# Shaping a nanobody against an HTH crp-type domain protein

The starting design is a nanobody (VHH) that rests all three CDR loops on an HTH crp-type domain-containing protein from Streptomycetaceae. Every structure and outcome here comes from a model's prediction, and none from an experiment.

Target sequence: MMLYSSTALWSILPDLDLPPATMRVLARLQSVQQPGGLIVESQVDMAGALGLSQVTVSRSMRTLRERNLVIGPRGAKRLHPLIAGYASSEDYERAAIEAVRRDDIPDITVPLYVQPPPRVGHAPPLSAVS

Starting nanobody: EVQLLESGGGLVQAGDSLRLSCAASGRTFSLLAMGWFRQAPGKEREFVAAIDGFGRSTYYADSVKGRFTISRDNAKNTVYLQMNSLKPEDTAIYYCAALIPLPGRSVLRPENYDYWGQGTQVTVSS

The two are predicted to dock like this:
């Protein structure tokens, strides 16, 4: 089944600083997700499919949860709504709008992103121009 | 809900610089694309500049390219527009806007933006 998603994951991927095994786990999750990012594959089965140890998969999943790329309770874990795939573009739009509206959907953490210094706090005051 | 509040507008002379700020509230600011639009009296709202989530790509209207710089600080949920070499033609109400990055949405089109600020006046005298 073809899923619809934005390019949001691709736009942040260079700055996520994921270990190689964690990148492979993330790619697996993207490929096996049910609509809405729902993850039903066990870590044991994922380890077998990727040729990784169960410890490596568990550690990788912990990293993904720390970055909020994977959210939800252990029995109903899923990809973050903004990077998940959906059965239709309408389903993606609904889920994306809801994710922005809800206070309990955390923002994705991107550790390598270096923001430009705020101009207001670190630039010369504009009022000093005369 | 995402709420946007612009600041930094005012009256300046041609050739001056001015920095606009847009403070955003909301949990998922880092993935929203942010844009600046402007509307002069009697004219339609026009695109000025946009920046994608995490600031990797920027877009500018031809009329401001080289003079205006958009940037964002995701830690402060704030987007900025540095406006240099201002001209009387830049006089307008400037609006900050946020776009949920859905497939097929161009950052150049105002109808694709989901959240809007109330605007801040910039007036450039000769």

Numbering runs sequentially along each chain, not by an antibody scheme. In CDR1, Ser30 hydrogen-bonds to target Asp107, and Leu31 touches target Leu82 and Ile108. In CDR2, Phe54 lies against target Ile12 and Val110, while Arg56 forms a salt bridge with target Asp15. CDR3 covers the target helix running from Tyr92 to Val100.

## Candidate 1: T28L

Would T28L make the binder better? Probably not; it looks worse. Thr28, in CDR1, grazes target Ala99, Val100 and the Ile105–Asp107 loop. With leucine, the model cannot place the binder reliably. The larger side chain may crowd this spot.

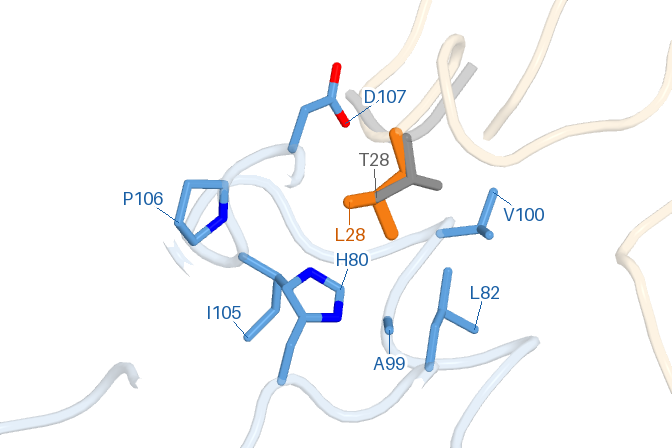
T28L near target Val100 and Asp107, with the old side chain gray, the new one orange and target residues blue. Only one of the repeated predictions is pictured each time, with dashes for its possible hydrogen bonds; the description keeps to bonds found in a majority of the models.

## Candidate 2: T28A + P101E

What happens to affinity when T28A + P101E is introduced? Predicted affinity rises, and this becomes the running best. The binder shifts: Ala28 settles against target Val100, Leu31 reaches it too, and Arg27 gains hydrogen bonds to target Asp103 and Asp107. In CDR3, Pro101's backbone hydrogen bond to target Tyr92 gives way to a faint contact from Glu101. Alanine may let CDR1 sit closer, though this pair cannot apportion the credit.

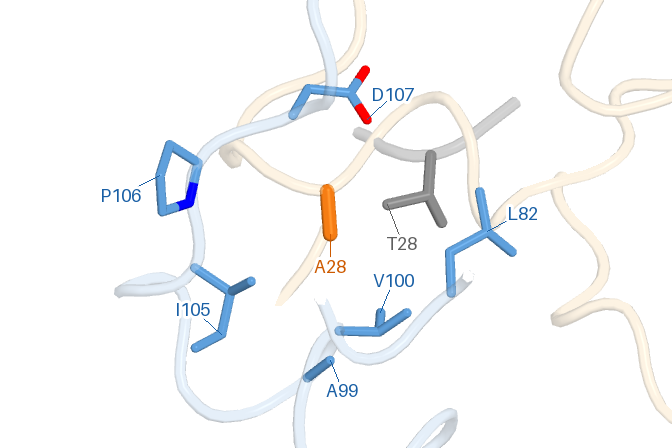
T28A beside target Ala99, Val100 and Asp107.

## Candidate 3: G55Y + S57W + L108E

Would you expect G55Y + S57W + L108E to loosen the binder's hold? No, the predicted hold tightens, and all three are carried forward.

In CDR2, Gly55 only skims the target and Ser57 makes no lasting contact. In the shifted pose, Tyr55 lies against target Ser11, Ile12, Asp15 and Val110, and hydrogen-bonds to the backbone of target Tyr113 and Val114. Trp57 covers target Pro117 through Val120. In CDR3, Glu108 brushes target His122, where leucine had no stable partner.

Aromatic rings stack well on prolines and nonpolar patches, which plausibly outweighs losing Arg56's salt bridge, but no substitution is tested alone.

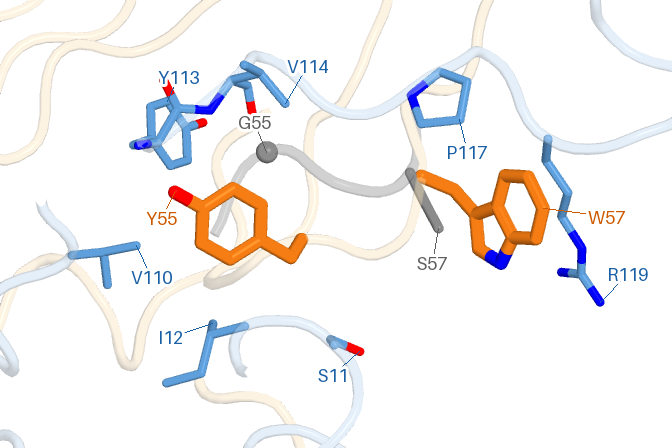
G55Y and S57W near target Ile12, Tyr113, Pro117 and Arg119, with the old binder laid onto the new pose.

## Candidate 4: E101P

Would restoring proline with E101P improve the binder? Probably not; it looks far worse. Glu101 hardly meets target Tyr92, yet without it no dependable binding arrangement emerges. The contacts do not explain this; proline may restrict a CDR3 shape that the running best needs.

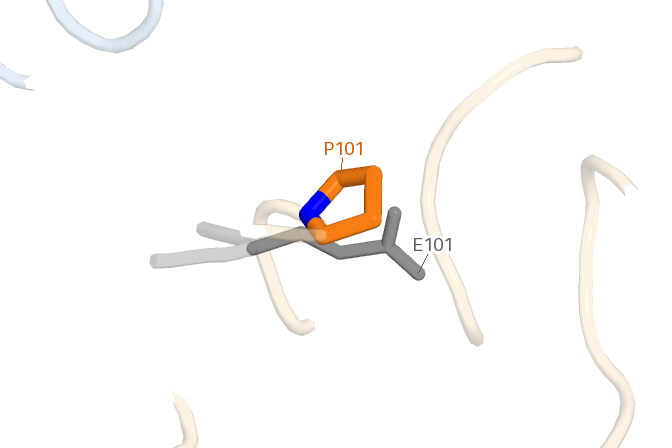
E101P, with no target residue close enough to draw.

## Candidate 5: A28T

How does affinity respond to the reversion A28T? Predicted affinity falls steeply. Ala28 here sits lightly against target Ala99, Val100, Ile105 and Asp107. Threonine presses on Asp107, while binder Leu31 loses target Ala99 and Val100, and Phe54 trades target Ile12 for Ala8. Together with T28L, this suggests that position 28 has little room.

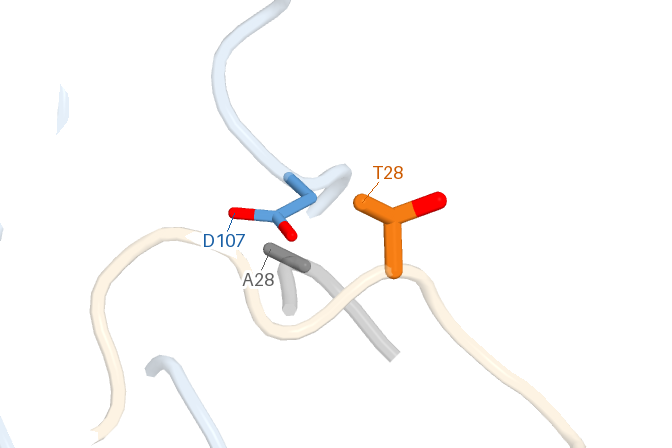
A28T beside target Asp107, with the old binder laid onto the new pose.

## Candidate 6: I100L

Should I100L weaken the binder's grip? Yes, the predicted grip is much weaker. Ile100, in CDR3, nestles against target Ala96, Ile97 and Val100; with leucine, the binder's placement becomes uncertain. The two side chains are equally large and similarly nonpolar, so the position of the branch probably matters.

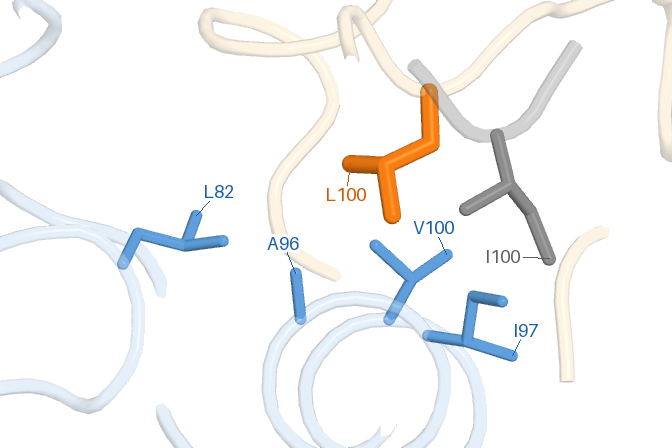
I100L beside target Ala96, Ile97 and Val100.

## Candidate 7: L31M + F54W + L102Y

Would L31M + F54W + L102Y give a better binder? Probably not; it looks much worse, with no trustworthy complex. In the running best, Leu31 contacts target Leu82, Ala99 and Val100; Phe54 contacts target Ile12, Leu82, Ile108 and Val110; and CDR3's Leu102 contacts target Glu93 and Ile97. Longer or bulkier replacements may overfill these sites, but none can be singled out.

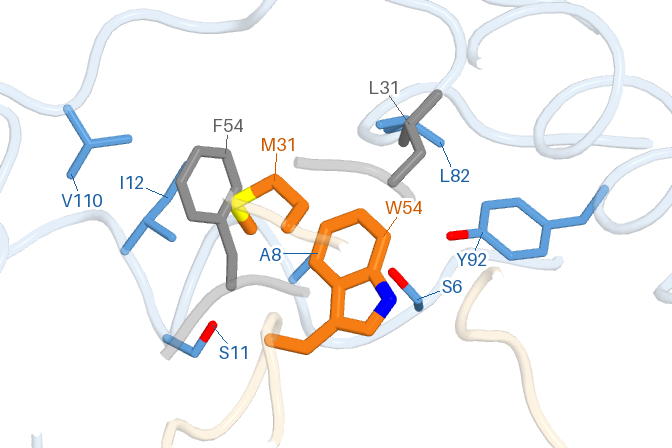
F54W and L31M among target Ala8, Ile12, Leu82 and Val110.

## Candidate 8: Y55L + P103Y

What does Y55L + P103Y do to affinity? Predicted affinity drops sharply, and the model finds no convincing fit. Leucine lacks both the ring that Tyr55 lays against the target and the hydroxyl that can bond to its backbone. Pro103, resting on target Tyr92 and Glu93, may also brace CDR3. Either loss could be responsible.

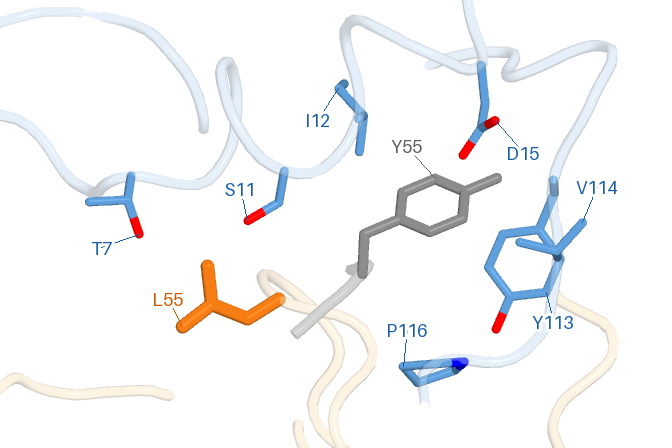
Y55L near target Ile12, Tyr113 and Val114, with the variant laid onto the earlier design's pose.

## Candidate 9: W57V + L102Y

Would you expect W57V + L102Y to loosen the hold? Yes, the predicted hold loosens greatly, leaving the binder's position unresolved. Valine is probably too small to span target Pro117 through Val120 as Trp57 does. Tyrosine again replaces Leu102 beside target Glu93 and Ile97, making it a suspect, although it never appears alone.

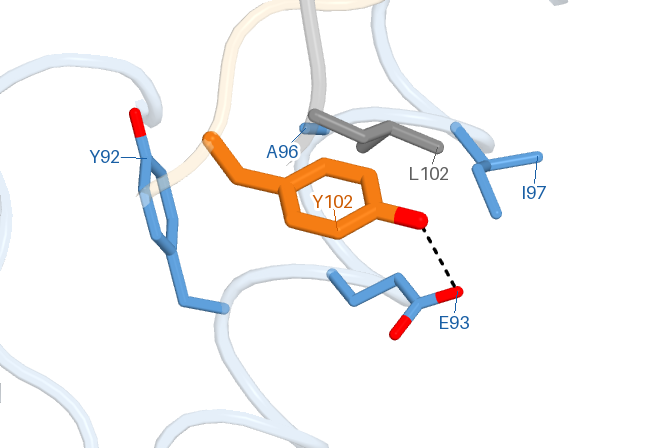
L102Y beside target Tyr92, Glu93 and Ile97.

## Candidate 10: N112D

Would N112D make the binder better? Probably, yes, and it joins the running best. Neither asparagine nor aspartate at this CDR3 position keeps contact with the target. Elsewhere, Ser30 gains a hydrogen bond to the backbone of target Ile108, Arg27 leans on target Asp103, and Phe54 moves from target Ile12 toward Ser6. Leu31 gives up target Ala99 and Val100. The benefit seems indirect, perhaps through loop shape or charge.

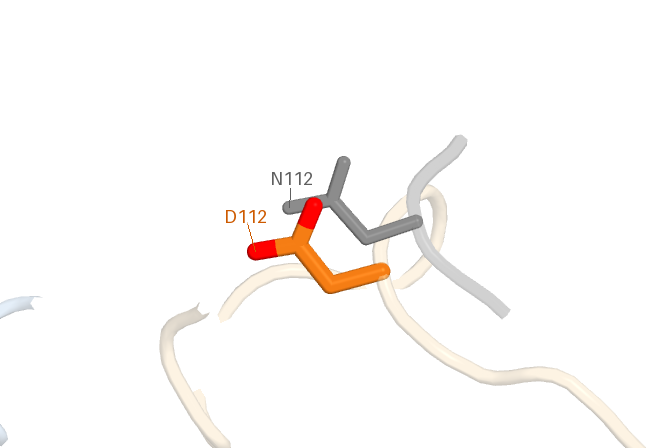
N112D, with no target residue near enough to show.

## Candidate 11: V107T

What happens to affinity with V107T? Predicted affinity falls a long way. Val107, in CDR3, just reaches target Ala123, and threonine loses that touch. Ser30's bond to target Ile108 also disappears, as do Phe54's contacts with target Ser6 and Thr7. So slight a local contact explains little; a polar hydroxyl may unsettle the loop's own packing.

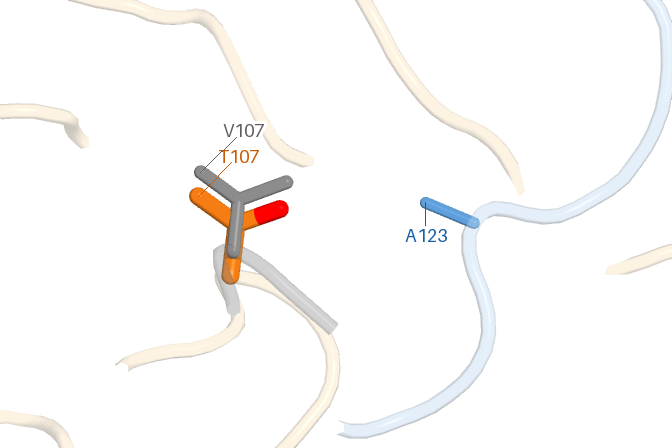
V107T near target Ala123.

## Candidate 12: A28L + L31A + E101K

Is A28L + L31A + E101K likely to slacken the hold? Yes, the predicted hold is far looser. The binder shifts, and Leu28 extends beyond target Val100 to His80, Leu82, Ala99 and Asp107. Ala31 keeps only a trace of Leu31's contact with target Leu82. Lys101 reverses the charge and loses Glu101's contacts in the running best: a backbone hydrogen bond to target Tyr92 and packing against target Leu126. Any of the three could contribute.

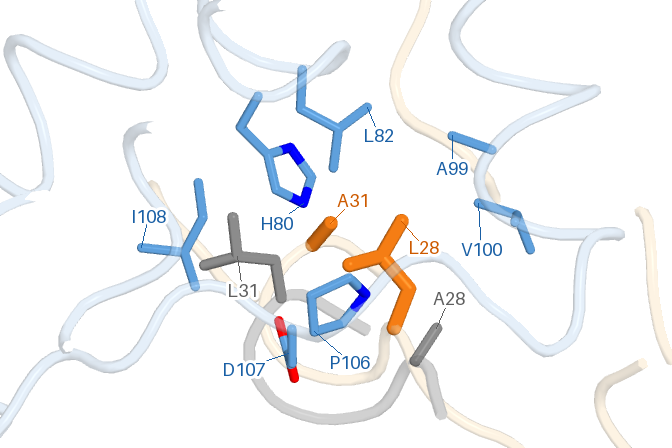
A28L and L31A near target His80, Leu82, Val100 and Asp107.

## Candidate 13: Y115W

Would Y115W improve the design? Probably not; it looks far worse. Both rings at this CDR3 position rest on target Val100, but with tryptophan, Ser30 loses its bond to target Ile108 and Phe54 leaves target Ser6 and Thr7. The larger ring may nudge the whole binder out of place.

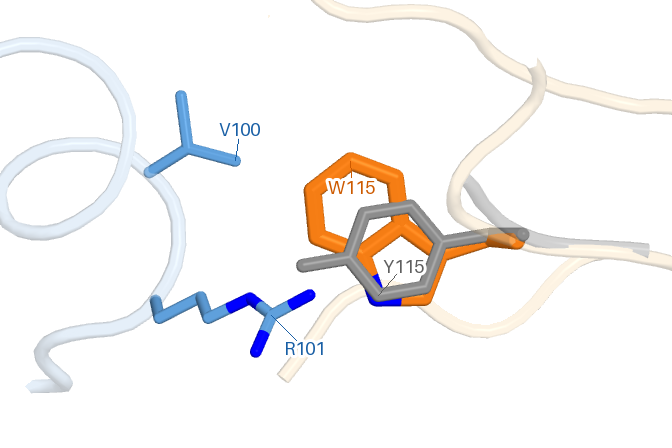
Y115W beside target Val100 and Arg101.

## Candidate 14: F29L + F54L + Y55D

Where does affinity go with F29L + F54L + Y55D? Predicted affinity declines heavily. In CDR1, Phe29's backbone hydrogen bond to target Asp107 fades to a glancing contact. Phe54 spans target Ser6 through Ala8, whereas leucine keeps only Ala8 and adds a backbone bond to target Ser11. Asp55 abandons tyrosine's contacts with target Ile12, Val110 and Tyr113. A short, charged side chain probably suits that nonpolar patch poorly, though its share is unknown.

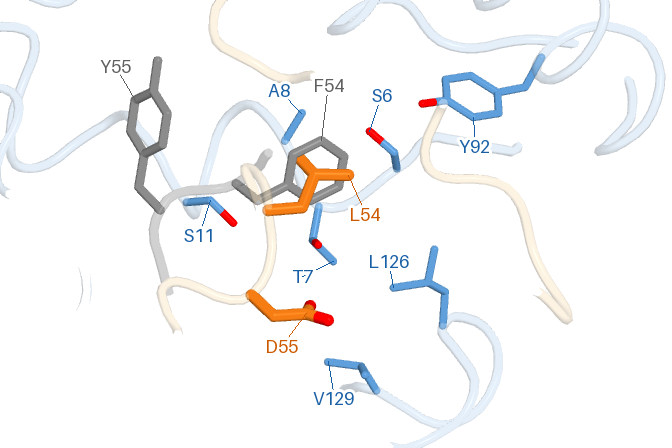
F54L and Y55D near target Ser6, Thr7, Ala8 and Ser11.

## Candidate 15: F54A + Y59I + Y115N

Would you expect F54A + Y59I + Y115N to loosen the hold? Yes, the predicted hold weakens drastically, and no credible binding mode remains. Three rings go at once: Phe54 from target Ser6 through Ala8, CDR2's Tyr59 from target Arg119 and Ala123, and Tyr115 from target Val100. The smaller replacements probably cover too little surface.

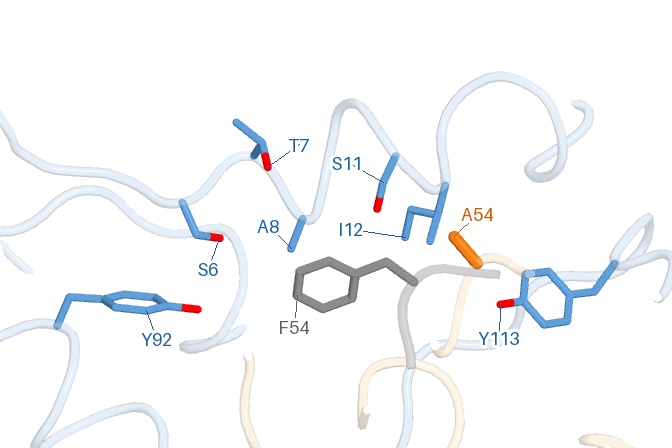
F54A near target Ser6, Thr7 and Ala8.

## The best design and what the target wants

Candidate 10 is the best overall, carrying T28A + G55Y + S57W + P101E + L108E + N112D. It is predicted to be far better than the start, with moderate confidence in the modelled interface.

Final sequence: EVQLLESGGGLVQAGDSLRLSCAASGRAFSLLAMGWFRQAPGKEREFVAAIDGFYRWTYYADSVKGRFTISRDNAKNTVYLQMNSLKPEDTAIYYCAALIELPGRSVERPEDYDYWGQGTQVTVSS

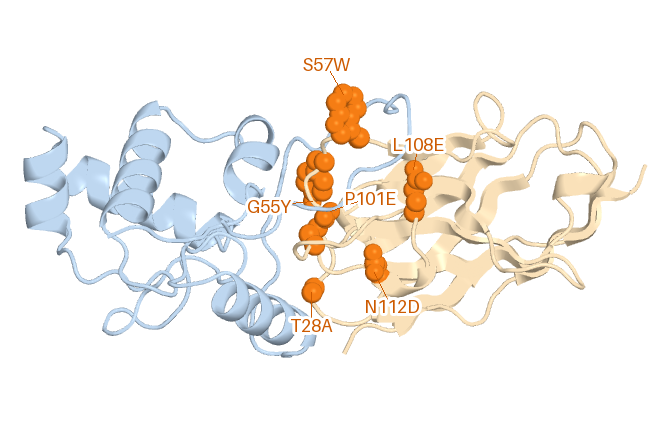
The final complex, with the target pale blue, the binder pale orange and side chains that differ from the start as orange spheres.

The predictions favor a compact CDR1, with alanine at 28 beside target Val100, Ser30 bonding to target Asp107 and Ile108, and Leu31 against target Leu82.

In CDR2 they favor aromatic coverage: Phe54 on target Ser6 through Ala8, Tyr55 on target Ile12, Val110 and Tyr113, and Trp57 and Tyr59 along the target's proline-rich tail. That support comes from grouped substitutions, so each ring's contribution is uncertain.

In CDR3 they favor nonpolar Ile100 and Leu102 with Tyr115 against the target helix bearing Ile97 and Val100, plus glutamate at 101, valine at 107 and aspartate at 112. Glu108, hydrogen-bonded to target His122, fits but is never tested alone.

The predictions argue against enlarging position 28, returning proline to 101 or stripping away the aromatic rings. They also warn against assuming that conservative swaps are safe, since I100L, V107T and Y115W each carry a large predicted cost.